User: A tyrosine on the target sits where the heavy chain (HC) and light chain (LC) of this antibody Fv meet. The target is leucine-rich repeat-containing protein 18-like from Sinocyclocheilus, possibly just one domain of it.

Target sequence: MQHNGEGEEEITLKMAKNALKVTVDGKRRLDLSNMAIATFPKCILKLCDIEELDLSHNLLKKIPDAIDKFVNLRLLDLHSNHLEQVPAAIGRLHNLYSLNLIRLMIQNYENKA

Starting design: VH: QVQLVQSGAEVKKPGSSVKVSCKASGGSISSSAISWVRQAPGQGLEWMGWIFSLLGLENYAQKFQGRVIITADESSNTAYMELNSLKSEDTAVYYCAKGLDNPGGIINFGNAGIFDIWGQGTMVTVSS VL: DIVLTQTPLSLPVSLGDQASISCRSSQSLLNSYGGNFLHWYLQKPGQSPKLLIYKASNRFSGVPDRFSGSGSGTDFTLKISRVEAEDLGVYFCSQNLRIDSFTFGAGTKLELK

A model of the two together, with the target as the first chain:
Amino acid sequence: MQHNGEGEEEITLKMAKNALKVTVDGKRRLDLSNMAIATFPKCILKLCDIEELDLSHNLLKKIPDAIDKFVNLRLLDLHSNHLEQVPAAIGRLHNLYSLNLIRLMIQNYENKA
Amino acid sequence: QVQLVQSGAEVKKPGSSVKVSCKASGGSISSSAISWVRQAPGQGLEWMGWIFSLLGLENYAQKFQGRVIITADESSNTAYMELNSLKSEDTAVYYCAKGLDNPGGIINFGNAGIFDIWGQGTMVTVSS
Amino acid sequence: DIVLTQTPLSLPVSLGDQASISCRSSQSLLNSYGGNFLHWYLQKPGQSPKLLIYKASNRFSGVPDRFSGSGSGTDFTLKISRVEAEDLGVYFCSQNLRIDSFTFGAGTKLELK
């Protein structure tokens, strides 16, 4: 279930559970920002009831289709990674409101002048 | 000031398919969500689905799942809606409509359903 | 699907009248990130719909200030302070609380007495 990616960082379920918090407005948030993550930590799929997922400031090159398991996800922060695209599975996140793609390779949204 | 110009009216037989085009000018078809909305004669508006082609994302209304295909061609700056297995109940004006822009790098999906620009509409008549 | 019920279905007016149109939603349209996802359009005869109000109360660019929107949750109102001839047509409310299900009200025809 654990996955060792190219960046040599392995996020265990225990580490992910320790990063889980409840926001002031009652949302379940998983903050895995700035942890040198190179490969999506599949163990967090066991936390699929979270509403907010922060994977910003990491070394991610891909987001797996399994992202659609987060059926309650409302906010997904992917900014400041190495992504060149997002999976079509993002469109199956029916509750998703906000997707942050700042400083990614995807069409360079913020600098498209 | 984006404009959306649709293909001309069509008359179709039951069981056939129709493909309506929606060409953008003054902006890219791919940089915001493009929805298709239909209006049967004397009736209200019915959303069919959207495509956000820059991101490779799409969604379809449950009623049309399996019958509608929404695509975009960035090189011609054109979106398409194909509706298969046509019935007389599919007789309607079909509109393409653009969701609000998402400036910067944060996509607010609430913008996808706020339609600031509409095409002129395409009448599709299904009769034997 | 979220059902939007508009009342009245027909609203006869004289020019200069105040007009009020109601839209009731089968469930709350309040999103904790972005407010109320209820929008108003005007469709004049033979024309495409045009956006008037978005997110319950925000007037779209170029829309005269005689148009105002109010409400939250399930109950929403569009008001026209002084009806002009160019305001005649069918008014639709719409919602897009979820990314895979957008719906419209049945419309309210604003017409001369």
């Amino acid at each position: 279930m654990q996955h060792n990616g190219e960046g040599e960082e392995e996020i265990t379920l225990k580490m992910a559970k320790n990063a889980l918090k409840v926001t002031v407005d009652g949302k379940r948030r998983l903050d895995l920002s700035n942890m040198a993550i190179a490969t999506f930590p599949k163990c967090i799929l066991k936390l699929c009831d979270i509403e907010e997922l922060d994977l910003s400031h990491n070394l991610l090159k891909k987001i797996p289709d399994a992202i659609d398991k987060f059926v309650n996800l409302r906010l997904l922060d992917l900014h400041s990674n190495h992504l060149e695209q997002v999976p079509a599975a993002i469109g199956r996140l029916h509750n998703l409101y906000s997707l942050n793609l700042i400083r990614l390779m995807i069409q360079n949204y913020e600098n498209k002048a | 000031q984006v404009q959306l110009v649709q293909s001309g009216a069509e008359v179709k037989k039951p069981g056939s398919s129709v493909k309506v085009s929606c060409k953008a000018s003054g902006g890219s078809i791919s940089s915001s969500a493009i929805s298709w909305v239909r209006q049967a004669p004397g009736q209200g508006l019915e959303w069919m689905g959207w495509i956000f082609s820059l991101l490779g994302l799409e969604n379809y209304a449950q009623k049309f799942q399996g019958r509608v295909i929404i695509t975009a061609d960035e090189s011609s700056n054109t979106a398409y809606m194909e509706l298969n297995s046509l019935k007389s109940e599919d007789t309607a004006v079909y509109y393409c409509a653009k969701g609000l822009d998402n400036p910067g790098g944060i996509i607010n999906f609430g913008n996808a359903g706020i339609f600031d620009i509409w095409g002129q509409g395409t009448m599709v008549t299904v009769s034997s | 699907d979220i059902v939007l019920t508009q009342t009245p279905l027909s609203l006869p007016v004289s020019l200069g009248d105040q007009a009020s149109i109601s839209c009731r939603s089968s469930q709350s349209l309040l999103n904790s990130y972005g407010g109320n996802f209820l929008h108003w359009y005007l469709q004049k005869p033979g024309q495409s719909p045009k956006l008037l109000i978005y997110k319950a109360s925000n007037r779209f660019s170029g829309v005269p200030d005689r148009f105002s929107g109010s409400g939250s949750g399930t109950d929403f109102t569009l008001k026209i302070s002084r009806v002009e001839a160019e305001d005649l047509g069918v008014y639709f409310c719409s919602q897009n609380l979820r990314i895979d299900s957008f719906t419209f009200g049945a419309g309210t025809k604003l017409e001369l007495k």

How does the antibody sit around that tyrosine?

Expert: All structures and binding outcomes here are computed predictions, not measurements. Numbering runs sequentially along each chain, with no antibody scheme.

The tyrosine is target Tyr97, surrounded by HC Asn108, HC Phe109, LC Tyr33 and LC Phe37. CDR-H3 pairs its backbone with that of target Tyr97, Leu99 and Leu101. CDR-L1 reaches a charged patch of target Lys27, Glu52 and Arg74, CDR-L3 holds the loop around target His94, and leucines in CDR-H2 cover target Ala88, Ile90 and Tyr109. Each design is built on the best so far, the incumbent, and compared with it.

User: What does LC leucine 30 to tyrosine do?

Expert: It gives a better predicted binder, which becomes the incumbent. Neither side chain keeps a steady contact with the target from this CDR-L1 position, so the contacts do not explain the gain.

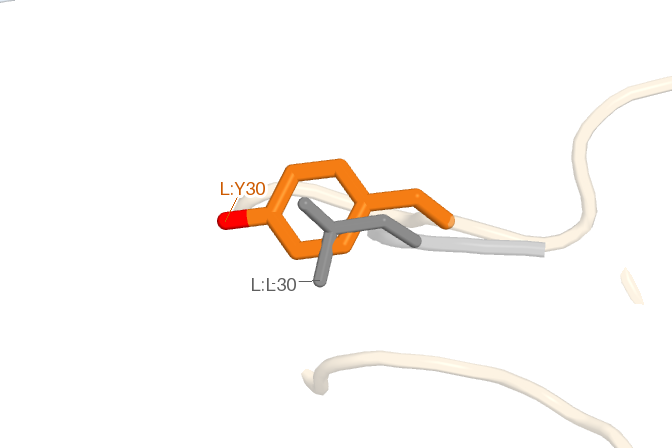
LC leucine 30 to tyrosine, with the old side chain gray and the new one orange; target residues, blue in close-ups, are too distant to appear. Here and below, any dashes link polar atoms that lie close in one sampled model; a bond that most other predictions lack is treated as absent in the text.

User: And HC isoleucine 107 to leucine?

Expert: That design is a far poorer predicted binder. This CDR-H3 residue keeps its backbone hydrogen bond with target Leu99, but its side chain leaves target Tyr109 for Leu99 and Leu101. The backbone bond between HC Gly105 and target Leu101 also disappears, suggesting that moving a side-chain branch is enough to disturb the pairing.

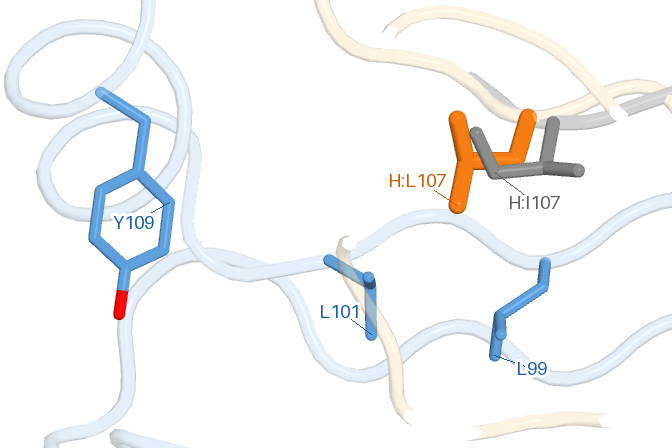
HC isoleucine 107 to leucine, with target Leu99, Leu101 and Tyr109.

User: How about HC leucine 57 to phenylalanine?

Expert: Predicted binding is about the same, so leucine stays. In CDR-H2 it touches target Ala88 and Ile90, and the ring adds target Val86, Gly91 and Leu99. Meanwhile LC Ile99 loses touch with target Gly91. The patch seems to have room for a larger hydrophobic group without rewarding it.

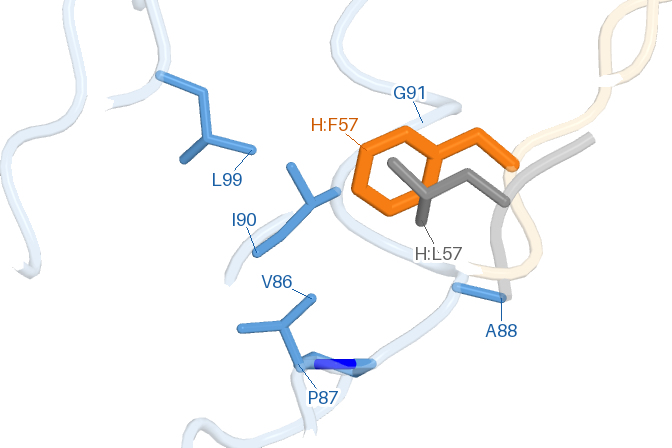
HC leucine 57 to phenylalanine, with target Val86, Ala88, Ile90, Gly91 and Leu99.

User: What happens with LC tyrosine 33 to aspartate?

Expert: The result is a much poorer predicted binder. The tyrosine lies against target Lys27, Glu52, Arg74, Leu75 and Tyr97 and hydrogen-bonds to Glu52. Aspartate still touches Tyr97 and forms salt bridges with Lys27 and Arg74, while LC Asn31 and Ser32 gain hydrogen bonds to that arginine. However, the contacts with target Glu52 and Leu75 go, and LC Ile99 no longer rests against target His94. Charge pairing apparently cannot replace the ring's broad fit.

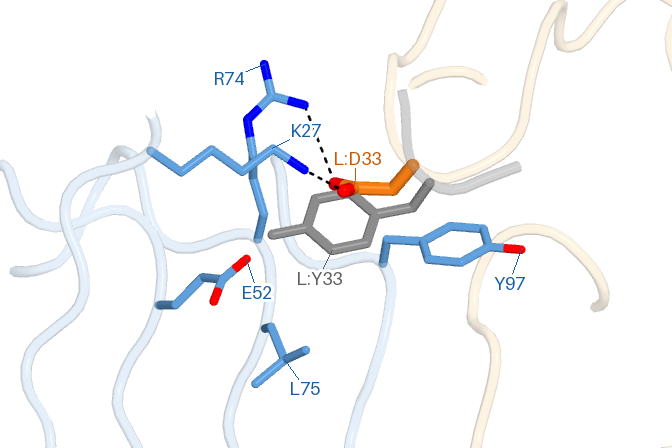
LC tyrosine 33 to aspartate, with target Lys27, Glu52, Arg74, Leu75 and Tyr97.

User: And LC aspartate 100 to asparagine?

Expert: This is a better predicted binder, and the mutation is carried forward. Both CDR-L3 residues lie against target His94 and hydrogen-bond to it, although LC Arg98 now loses its contact with that histidine. A neutral amide may suit the spot better than a negative charge, but the contacts show no clear cause.

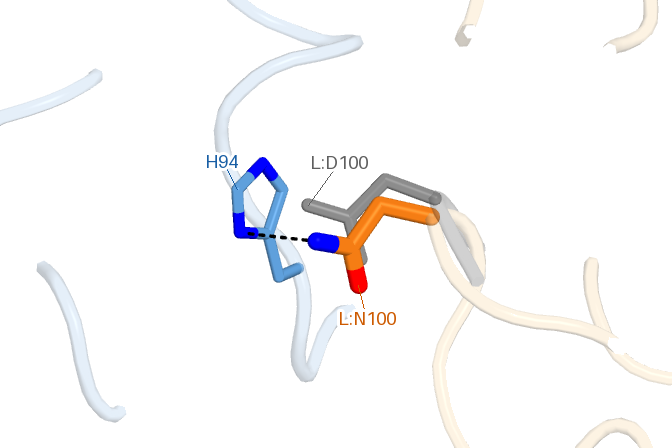
LC aspartate 100 to asparagine, with target His94.

User: What about LC glycine 34 to tryptophan together with LC asparagine 100 to tryptophan?

Expert: Together they make a far poorer predicted binder. In the incumbent, the glycine only grazes target Tyr97 and the asparagine bonds to target His94. The new design cannot be placed reliably on the target, so its contacts are unknown. Crowding is plausible, but neither tryptophan can be singled out.

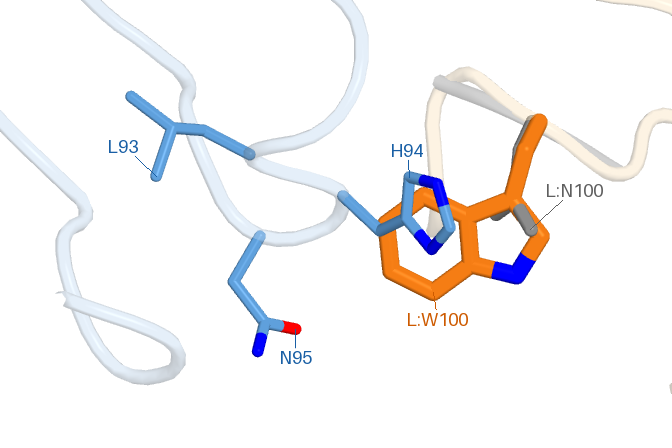
LC asparagine 100 to tryptophan, laid onto the earlier design's pose, with target Leu93, His94 and Asn95.

User: And HC isoleucine 106 to tyrosine with LC asparagine 31 to glycine?

Expert: It is a much poorer predicted binder than the incumbent. The isoleucine sits against target Asn100 and Ile102, while the LC asparagine just brushes target Tyr97. No dependable pose emerges after the change. The bulkier ring or a more flexible CDR-L1 could be responsible.

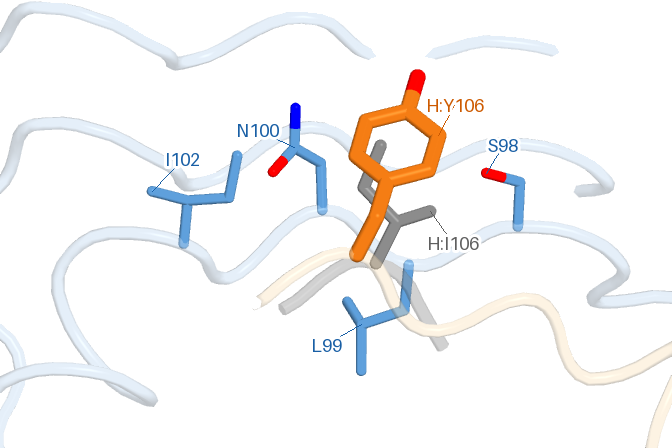
HC isoleucine 106 to tyrosine, with target Ser98, Leu99, Asn100 and Ile102.

User: How does HC isoleucine 106 to tryptophan fare with HC glycine 110 to tyrosine?

Expert: The pair yields a far poorer predicted binder. Large rings replace both the isoleucine beside target Asn100 and Ile102 and a glycine that skims target Tyr97, and the resulting pose is uncertain. This stretch of CDR-H3 may lack room for them, though neither mutation is tested alone.

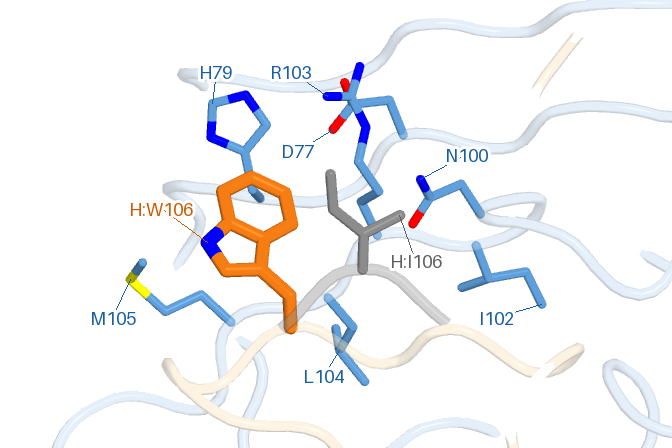
HC isoleucine 106 to tryptophan, with target residues including Asp77, His79, Asn100 and Ile102.

User: What does HC asparagine 108 to leucine do?

Expert: It leaves predicted binding roughly unchanged and is not kept. Leucine retains the contact with target Tyr97 and adds target Ser98. Elsewhere, HC Leu54 parts from the target's own Asn108, and HC Glu74 loses a salt bridge to target Lys112. The gains and losses may cancel.

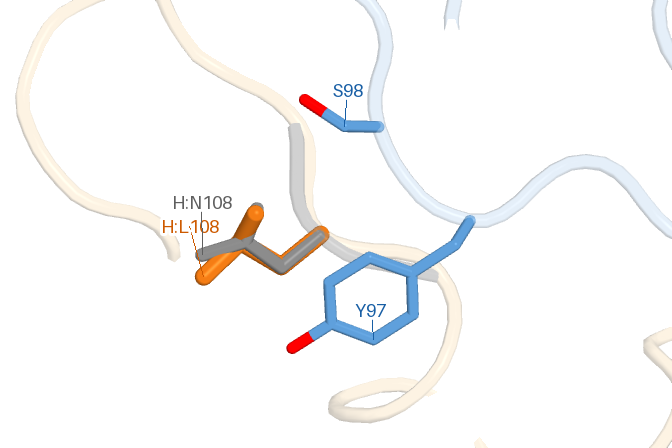
HC asparagine 108 to leucine, with target Tyr97 and Ser98.

User: And LC asparagine 31 to tryptophan plus LC asparagine 100 to threonine?

Expert: That makes a much poorer predicted binder. Tryptophan turns a glancing contact with target Tyr97 into fuller contact with Tyr97 and Leu99. Threonine stays against target His94, with its hydrogen bond going to the backbone. Several HC contacts vanish: Leu54 with target Asn108, Leu55 with target Leu101, and Ile106 with target Asn100. Either mutation might be shifting how the whole antibody sits.

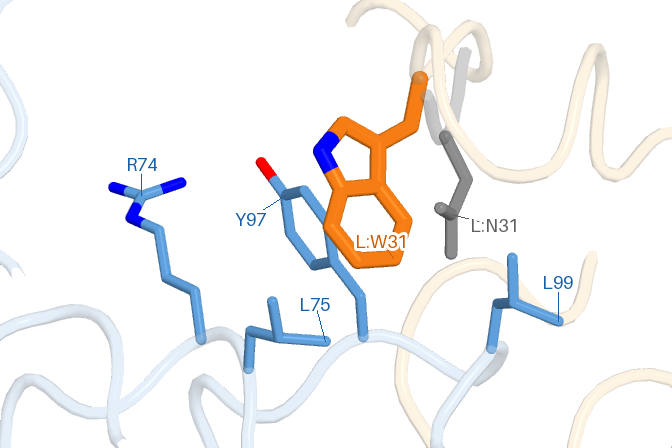
LC asparagine 31 to tryptophan, with the old binder laid onto the new pose beside target Arg74, Leu75, Tyr97 and Leu99.

User: What about HC phenylalanine 109 to tryptophan with LC serine 32 to aspartate?

Expert: This design is a poorer predicted binder by a wide margin. Tryptophan keeps the contacts with target Leu96 and Tyr97, backbone bond included, but gives up target Leu99, which the HC Ile107 side chain picks up. Aspartate trades a hydrogen bond to target Lys27 for salt bridges with Lys27 and Arg74, and LC Asn31 bonds to that arginine too. LC Ile99 loses its backbone bond with target His94. The losses may outweigh the new polar contacts, but the mutations' effects cannot be separated.

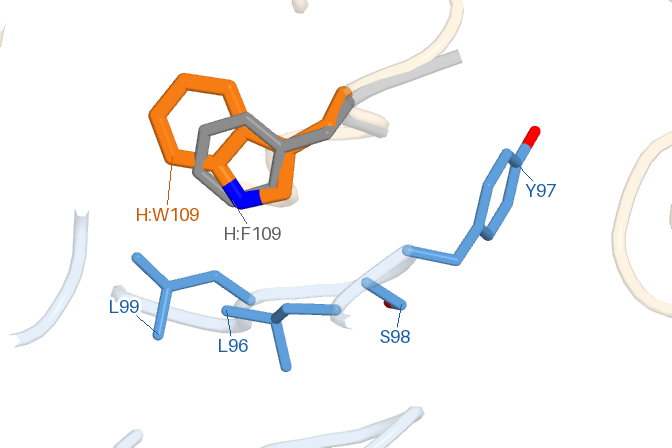
HC phenylalanine 109 to tryptophan, with target Leu96, Tyr97, Ser98 and Leu99.

User: And HC phenylalanine 109 to isoleucine with LC phenylalanine 37 to glycine?

Expert: A far poorer predicted binder results. Both rings lie against target Tyr97, and neither replacement does, although LC Asn31 moves in on it. Isoleucine keeps the backbone bond to Tyr97 and touches target Leu96 and Leu99. Also lost are the HC Gly105 backbone bond to target Leu101, the HC Leu54 contact with target Asn108 and the HC Glu74 salt bridge to target Lys112. The pair may loosen the seating of CDR-H3.

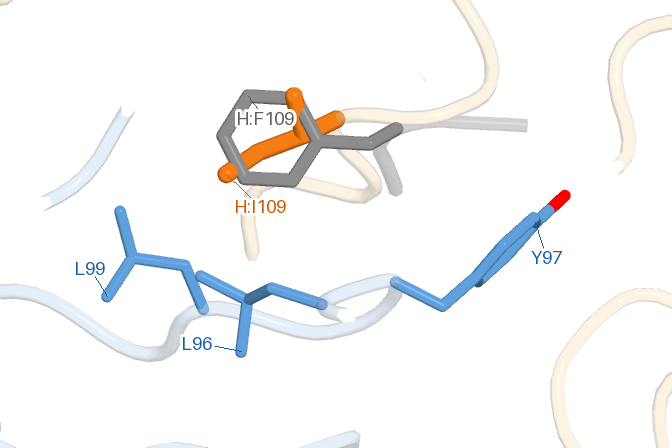
HC phenylalanine 109 to isoleucine, with target Leu96, Tyr97 and Leu99.

User: How about HC leucine 54 to proline with LC asparagine 100 to lysine?

Expert: The combination is a much poorer predicted binder. Leucine reaches target Asn108, Tyr109 and Lys112, whereas proline reaches only Tyr109. Lysine stays beside target His94 but makes no hydrogen bond to it. Either loss could matter, and a new contact between HC Ile107 and target Leu99 evidently does not compensate.

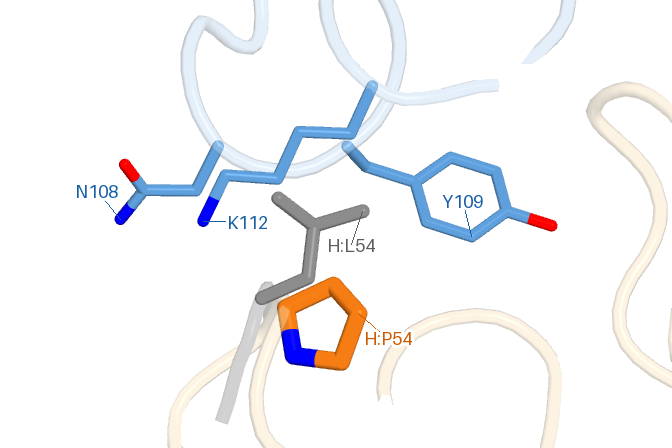
HC leucine 54 to proline, with target Asn108, Tyr109 and Lys112.

User: What happens with HC aspartate 116 to glycine and LC phenylalanine 37 to proline?

Expert: They give a better predicted binder, and both join the incumbent. HC position 116, in CDR-H3, has no lasting target contact before or after. Proline gives up the ring's contact with target Tyr97, and HC Leu54 loses target Asn108. The contacts do not account for the gain, but the LC ring appears dispensable in this combination.

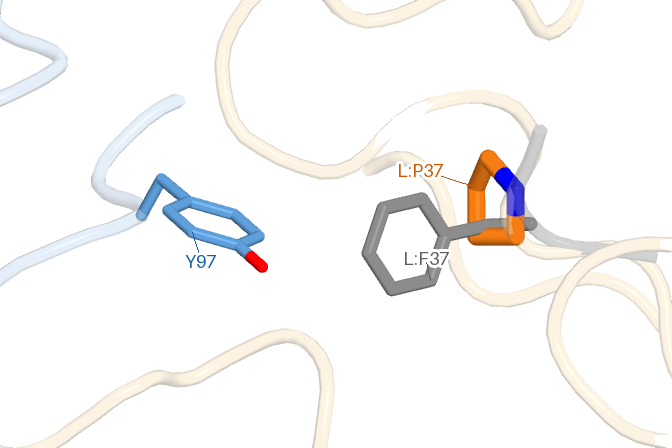
LC phenylalanine 37 to proline, with target Tyr97.

User: And HC alanine 112 to phenylalanine?

Expert: It is a comparable predicted binder, so alanine remains. Neither residue engages the target steadily from this part of CDR-H3. HC Leu55 gains a contact with target Val86, to no evident benefit.

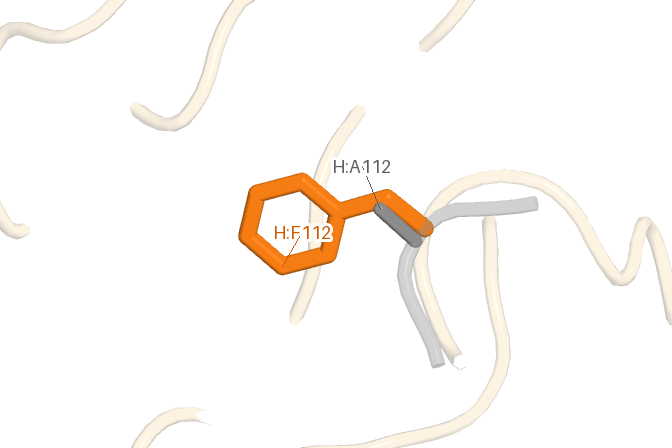
HC alanine 112 to phenylalanine, with no target residue near enough to draw.

User: What does LC asparagine 100 to isoleucine do?

Expert: It makes the antibody a far poorer predicted binder. Isoleucine still touches target His94, but the hydrogen bond is gone. Because this mutation comes alone, it suggests that the histidine needs a polar partner here and that hydrophobic contact is not enough.

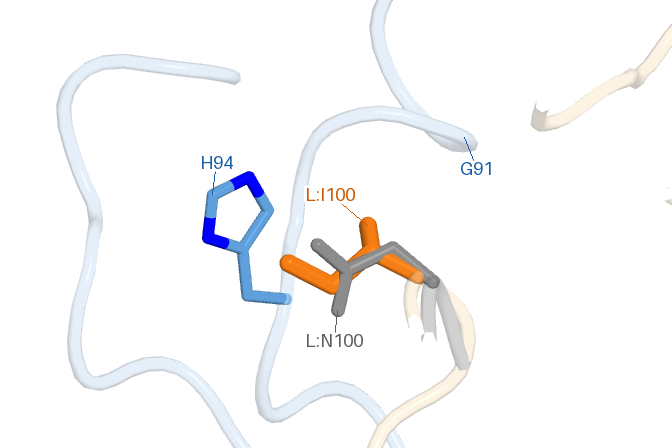
LC asparagine 100 to isoleucine, with target Gly91 and His94.

User: And HC leucine 55 to lysine?

Expert: That design is a much poorer predicted binder. This CDR-H2 leucine nestles against target Leu101 and Tyr109, while lysine keeps only Leu101. HC Ile107 gains contact with target Leu99, but HC Leu54 loses target Tyr109, HC Leu57 loses target Ala88 and HC Ile106 loses target Ile102. A charge in this hydrophobic cluster probably unsettles its neighbours.

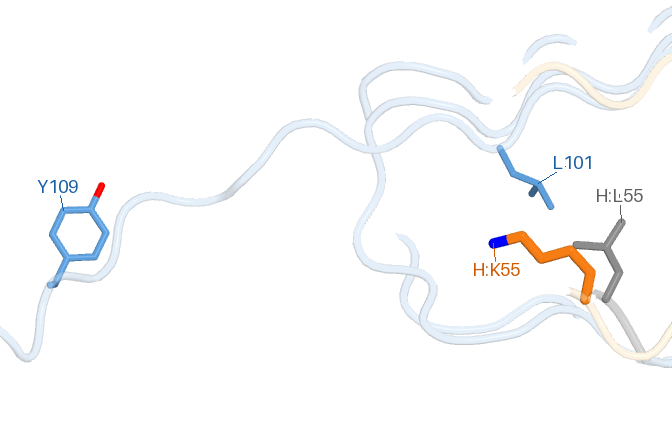
HC leucine 55 to lysine, with target Leu101 and Tyr109.

User: Which design is best overall?

Expert: It is the incumbent carrying LC leucine 30 to tyrosine, LC aspartate 100 to asparagine, LC phenylalanine 37 to proline and HC aspartate 116 to glycine. It is a far better predicted binder than the start, and its interface is modelled with confidence.

Final design: VH: QVQLVQSGAEVKKPGSSVKVSCKASGGSISSSAISWVRQAPGQGLEWMGWIFSLLGLENYAQKFQGRVIITADESSNTAYMELNSLKSEDTAVYYCAKGLDNPGGIINFGNAGIFGIWGQGTMVTVSS VL: DIVLTQTPLSLPVSLGDQASISCRSSQSLYNSYGGNPLHWYLQKPGQSPKLLIYKASNRFSGVPDRFSGSGSGTDFTLKISRVEAEDLGVYFCSQNLRINSFTFGAGTKLELK

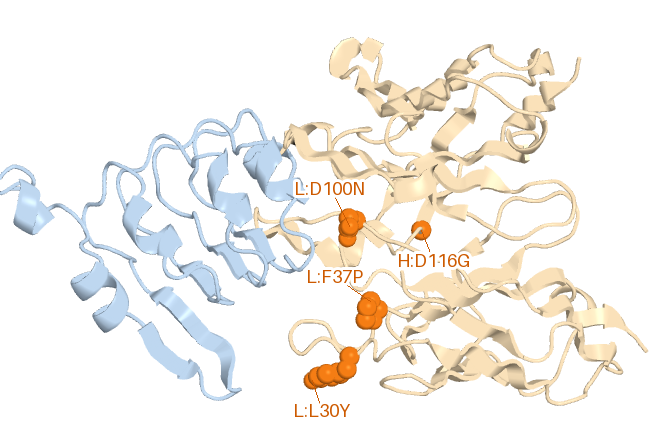
The whole final complex, with the target pale blue, the binder pale orange and side chains that differ from the start as orange spheres.

User: What does this target want from a binder?

Expert: The predictions favor a CDR-H3 whose backbone, at HC Gly105, Ile107 and Phe109, pairs with target Leu101, Leu99 and Tyr97. Isoleucine is preferred to leucine at HC 107. The case for keeping HC Ile106 and Phe109 rests on paired mutations and is less certain.

They also favor hydrophobic side chains at HC 54, 55 and 57, facing target Tyr109, Leu101, Ala88 and Ile90. In the LC, they favor tyrosine at 33 across the charged patch, and a neutral, hydrogen-bonding asparagine at 100, which holds target His94 alongside LC Ile99. Positions without direct contact are worth exploring too, as LC Tyr30 shows.

Extra contact at HC 57 or 108 brings no predicted gain. The changes to avoid are lysine in the CDR-H2 hydrophobic cluster, trading the LC Tyr33 ring for salt bridges, losing the hydrogen bond from LC 100 to target His94 and, more tentatively, adding large aromatic rings where the loops already lie close to the target.